Side-chain swaps in a minibinder against a demethylase

The target was a demethylase, or possibly one domain of it. Its site combined nonpolar and aromatic side chains with charged residues and exposed backbone, spread over helices, strands and loops.

Target sequence: MAKKVDNEKGFLVIEVLGAELSAKAGGYGICDYCNTPAEKGYYIAVLNQWYCPKCYDEFCKRAKYYQEDTGTEKRNYEFYSKLLGV

The starting minibinder, 94 residues long: NNLLKKLLKKKKLKKKLKKKLLKKLKKGGSSREKIAERIVKFMMKNSNEEMTIEDVTDVIASVLMDYKGISRQMAYMFIDEHSDRFKILKNYVN

All structures and effects on binding described here were computed, and none was measured in an experiment.

The binder met the site mainly through its fourth helix and the preceding loop. Each design was made from the current lead, initially the starting sequence, and compared with it.

The first design carried Q73L/M77R, both in the fourth helix. Gln73 had rested against target Val46, Leu47, Phe59 and Tyr66 and hydrogen-bonded to the Lys64 backbone and, through its own backbone, to Asp69. Met77 had touched target Tyr33 and Leu47. The pair was predicted to destabilize the complex greatly and was dropped. No reliable binding arrangement emerged. A charge beside nonpolar Leu47 may have been costly, although the two swaps were not separated.

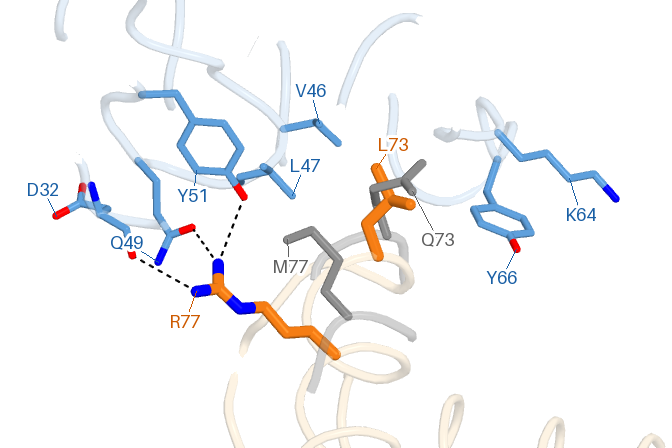
Q73L/M77R near target Val46, Leu47, Lys64 and Tyr66, with old side chains gray, new ones orange and target residues blue. Here and below, any dashes link polar atoms that lie close in one sampled model; the text follows the consensus of the predictions, so the two can differ.

E81D shortened a glutamate farther along that helix, one with no lasting target contact. The predicted effect was positive, and this design became the current lead. Asp81 lay against target Tyr33, hydrogen-bonded to it and formed a salt bridge with Arg62. Binder Met77 traded Tyr33 for Phe59 and Arg62, while Gln73 gained target Ala63 and Ser71 lost target Asp69. The shorter side chain probably held its carboxylate where both partners could reach it.

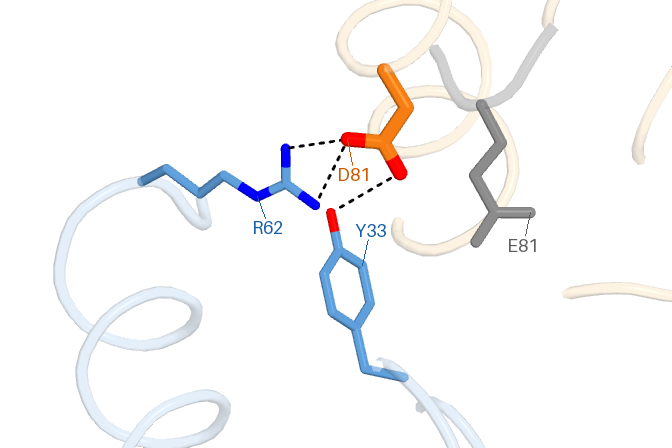
E81D with target Tyr33 and Arg62.

Q73V/Y76M replaced the glutamine lying among the target's nonpolar residues and a fourth-helix tyrosine that leaned on target Tyr66. This design came out ahead in the prediction, and both swaps were carried forward. Val73 touched target Val46, Ala63 and Tyr66 and kept the backbone bond to Asp69, giving up Leu47, Phe59 and the bond to Lys64. Met76 still met Tyr66, while binder Met65 and Met77 drew away from target Glu68 and Leu47, respectively. A compact nonpolar residue may have fitted position 73 more easily, but either swap could have supplied the gain.

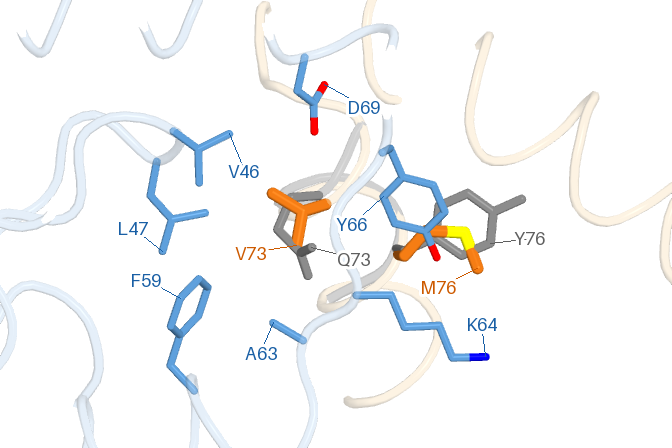
Q73V/Y76M among target Val46, Leu47, Phe59, Ala63 and Tyr66.

T57I exchanged a third-helix threonine, which made no regular contact with the target, for a nonpolar residue. It was predicted to be harmless but no help, and was not kept. Ile57 also stayed clear of the target, which likely explained the indifference.

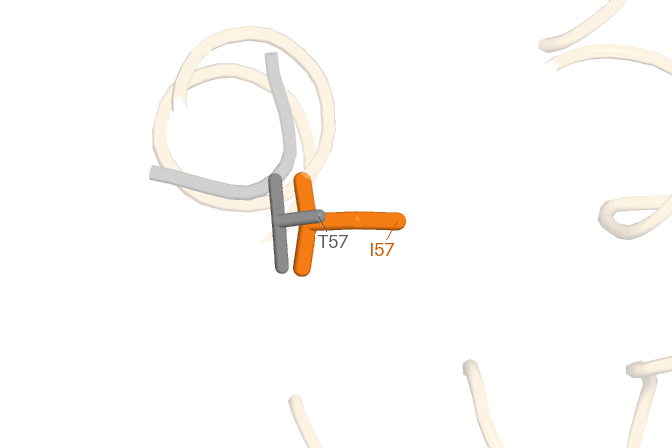
T57I, with no target residue near enough to draw.

M74W put a bulky ring in the fourth helix, where methionine had touched target Leu47 and Gln49. The swap was predicted to diminish binding and was discarded. Trp74 retained Leu47 but lost Gln49, and new contacts from binder Ser71 and Met77 did not compensate. A flexible chain probably followed this surface better than a rigid indole.

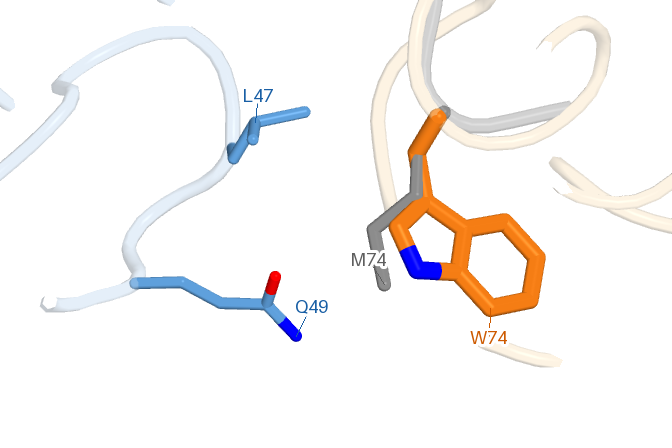
M74W beside target Leu47 and Gln49.

F86Y added a hydroxyl to a fourth-helix phenylalanine outside the interface. Predicted binding was essentially unchanged, so the current lead stood. Tyr86 found no target partner either. Binder Met65 regained target Glu68 and the Met77 backbone bonded to target Arg62, apparently to little effect.

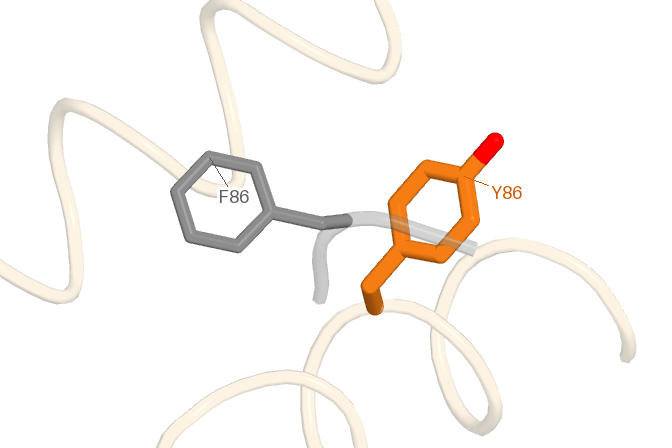
F86Y, with no target residue within drawing range.

D80W/D81E altered two neighboring acids in the fourth helix. Both had formed salt bridges with target Arg62, and Asp81 had also hydrogen-bonded to Tyr33. The predicted effect was strongly negative, and neither swap was retained. Trp80 lay against Arg62 and Glu81 kept the Tyr33 bond, but both salt bridges disappeared, as did binder Met74's contact with Gln49 and Met77's with Arg62. Leaving the arginine without its acidic partners was a plausible cause.

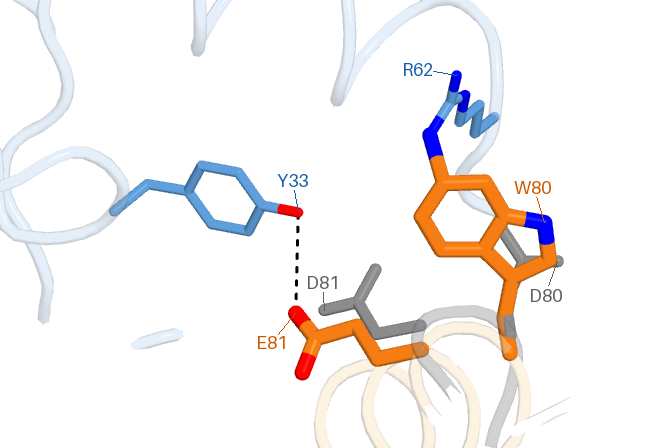
D80W/D81E with target Tyr33 and Arg62.

S71Q/R72A changed the junction of the loop and the fourth helix. Ser71 had touched target Val46 and hydrogen-bonded to its backbone. Arg72 had lain along target Tyr66 and Glu68, with a salt bridge to Glu68 and a backbone bond to Asp69. The design fell far behind in the prediction and was set aside. It could not be placed on the target with confidence. Crowding at the serine's position, loss of the charge pair, or both may have been responsible.

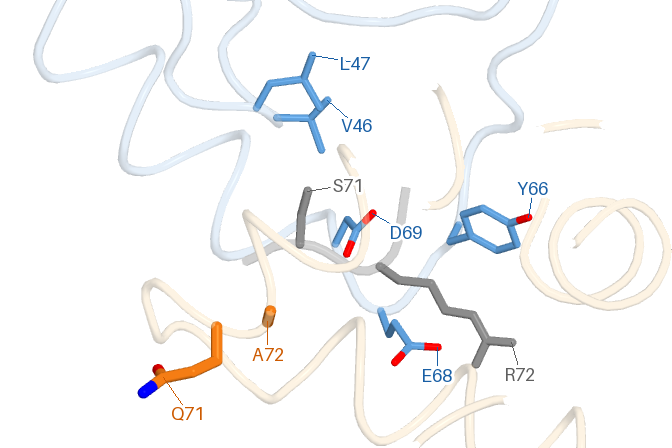
S71Q/R72A laid onto the earlier design's pose, near target Val46, Tyr66, Glu68 and Asp69.

V73K introduced a long, charged side chain where valine had nestled against target Val46, Ala63 and Tyr66. This was predicted to be very harmful, and valine stayed. The binder adopted a different orientation, in which Lys73 touched only Tyr66. The largely nonpolar patch probably could not repay the cost of stripping water from a charged amine.

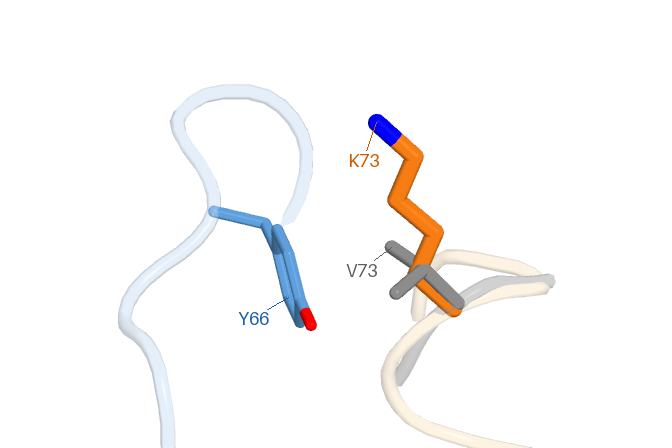
V73K beside target Tyr66, with the old binder laid onto the new pose.

V73L/D81A enlarged the same valine and removed the carboxylate that engaged target Tyr33 and Arg62. Together the swaps were predicted to destabilize the complex, and they were rejected. Leu73 left Val46 but reached target Phe11, Leu47 and Phe59. Ala81 had no lasting contact, and binder Met77 shifted back to Tyr33 and Leu47. The lost polar interactions may have outweighed the wider nonpolar contact, though leucine's own effect remained unresolved.

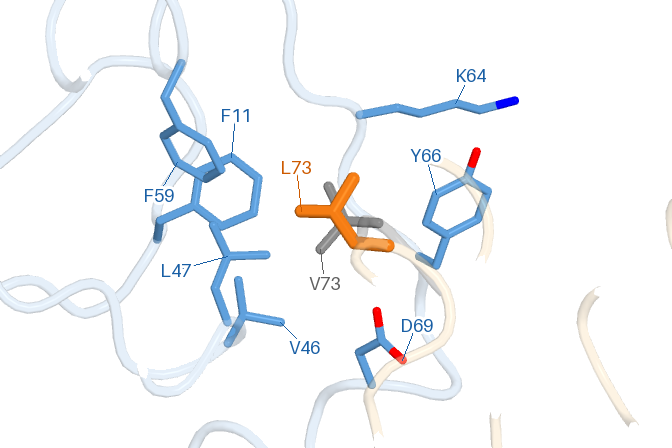
V73L among target Phe11, Val46, Leu47, Phe59 and Tyr66.

In V73W/D80G, the valine in the nonpolar patch became tryptophan, and the aspartate paired with target Arg62 became glycine. Predicted binding diminished sharply, leaving the current lead in place. No dependable model of the complex resulted. The ring may have been too large, while glycine both removed a charge and tends to loosen helices.

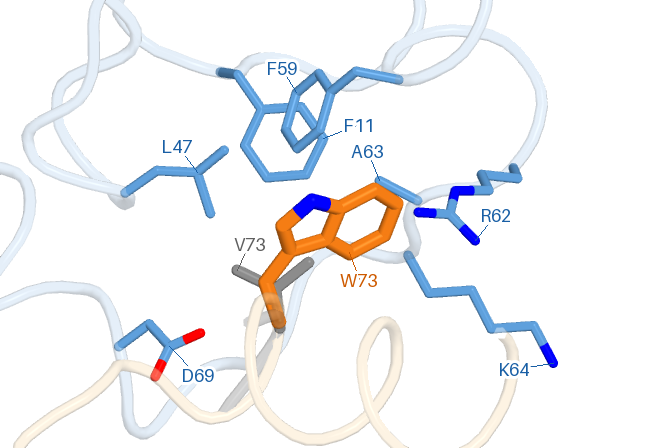
V73W laid onto the earlier design's pose, near target Phe11, Leu47, Phe59 and Ala63.

M65Q/R72P replaced a third-helix methionine that only grazed target Glu68 and Asp69, along with the arginine that bonded to both. The predicted effect was severely negative, and the pair was abandoned. The binder's placement became uncertain. Proline has neither a positive charge nor a backbone amide hydrogen, so it could have disrupted both of the arginine's polar interactions, but Gln65 may also have contributed.

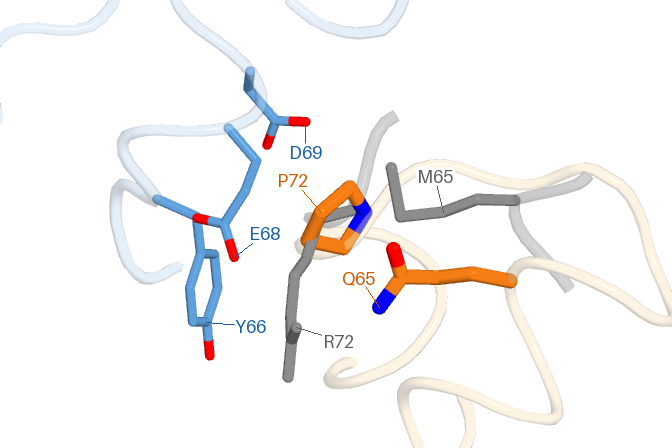
M65Q/R72P with target Tyr66, Glu68 and Asp69.

V73H/D80W placed rings at the position facing target Val46, Ala63 and Tyr66 and at one bridging to Arg62. This design came out far behind the current lead in the prediction and went no further. With no trustworthy arrangement to inspect, the reason was tentative: histidine may have fitted the nonpolar patch poorly, and tryptophan could not replace the acid's charge.

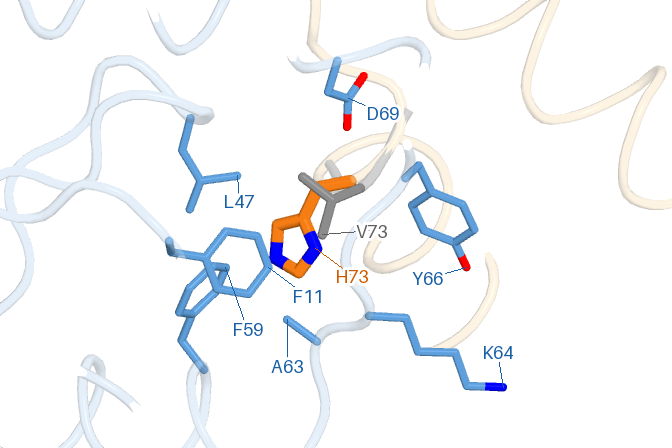
V73H laid onto the earlier design's pose, near target Leu47, Phe59, Ala63 and Tyr66.

S71H/M76L changed the loop serine bonded to the target's Val46 backbone and the methionine resting on target Tyr66. The combination was predicted to be highly harmful and was not adopted. Its position on the target was unresolved. As with glutamine earlier, a larger residue at 71 may have prevented a close approach, although neither serine swap was made alone.

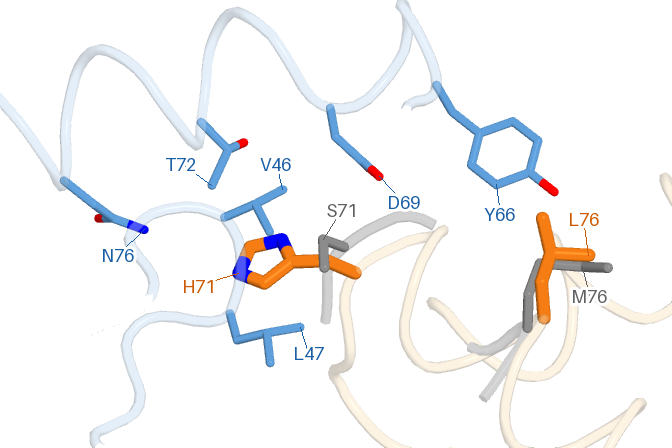
S71H/M76L near target Val46, Leu47, Tyr66 and Asp69.

R72N/D80E altered the binder residues that formed salt bridges with target Glu68 and Arg62, respectively. It was predicted to diminish binding, so the current lead remained. Asn72 still touched Tyr66 and Glu68 and kept its backbone bond to Asp69, but offered Glu68 a neutral hydrogen bond. Glu80 preserved its bridge. The missing charge at 72 seemed the likelier cost, though the longer acid could have shared the blame.

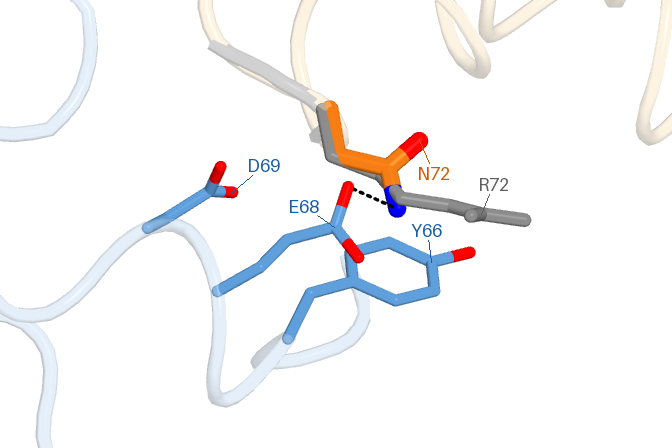
R72N with target Tyr66, Glu68 and Asp69.

M65R/M76V exchanged two methionines, the first at the fringe of target Glu68 and Asp69, the second against Tyr66. The swaps were predicted to destabilize the complex substantially and were left out. Arg65 gained a salt bridge to Glu68 and Val76 still touched Tyr66, while binder Met74 lost target Gln49. These contacts did not explain so large a drop. Valine's low preference for helices was one possible factor.

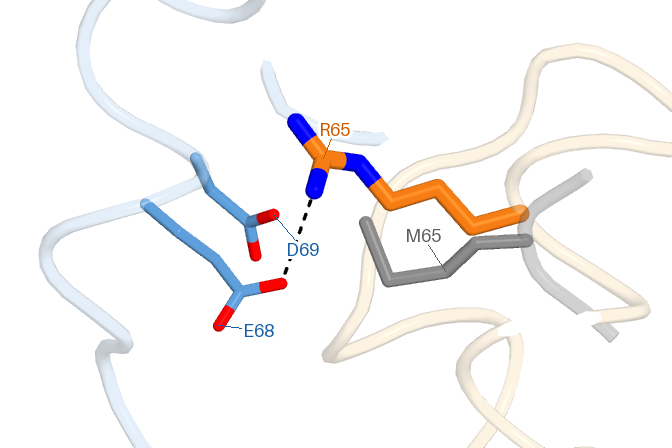
M65R beside target Glu68 and Asp69.

S47V/K87S changed a binder loop serine and a fourth-helix lysine, neither in regular contact with the target. The pair was predicted to boost binding and became the current lead. Neither new residue engaged the target, so the contacts offered no explanation, and the gain could not be assigned to one swap.

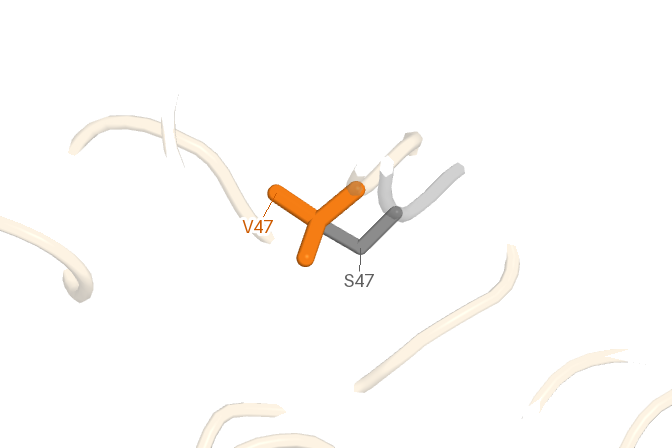
S47V, with no target residue close enough to show.

That design was the best overall. It carried S47V/Q73V/Y76M/E81D/K87S, came out far ahead of the start in the prediction and had a confidently modelled interface.

Final sequence: NNLLKKLLKKKKLKKKLKKKLLKKLKKGGSSREKIAERIVKFMMKNVNEEMTIEDVTDVIASVLMDYKGISRVMAMMFIDDHSDRFSILKNYVN

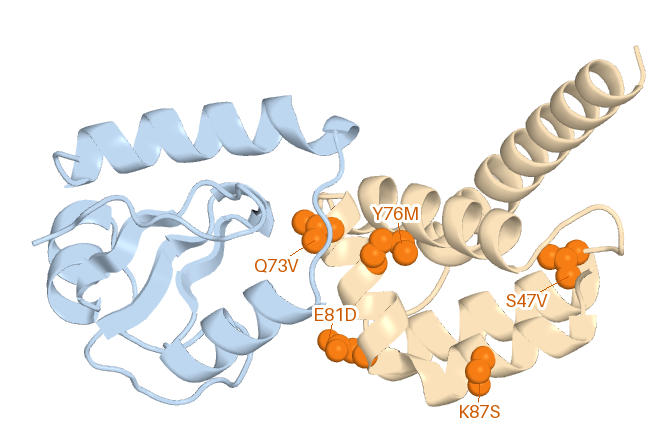
The final complex, with the target pale blue, the binder pale orange and side chains that differ from the start as orange spheres.

Against this target, the predictions favored an interface carried by binder positions 71 to 74, 76, 77, 80 and 81. At one end, they preferred a small hydrogen-bonding serine at 71 against the target's Val46 backbone, and a positive arginine at 72 that paired with Glu68 while its backbone bonded to Asp69. In the middle, they favored compact, nonpolar valine at 73 and flexible methionines at 74, 76 and 77, which covered target Leu47 and Gln49, Tyr66, and Phe59 and Arg62, respectively. At the other end, they favored aspartates at 80 and 81 around target Arg62, with Asp81 also reaching Tyr33.

Single swaps gave the clearest predicted lessons: choose aspartate over glutamate at 81, and avoid lysine at 73 and tryptophan at 74. Paired swaps argued less directly against enlarging 71, removing the charges at 72, 80 or 81, and placing rings at 73, branched side chains at 76 or arginine at 77. An added salt bridge or wider nonpolar contact did not guarantee better predicted binding.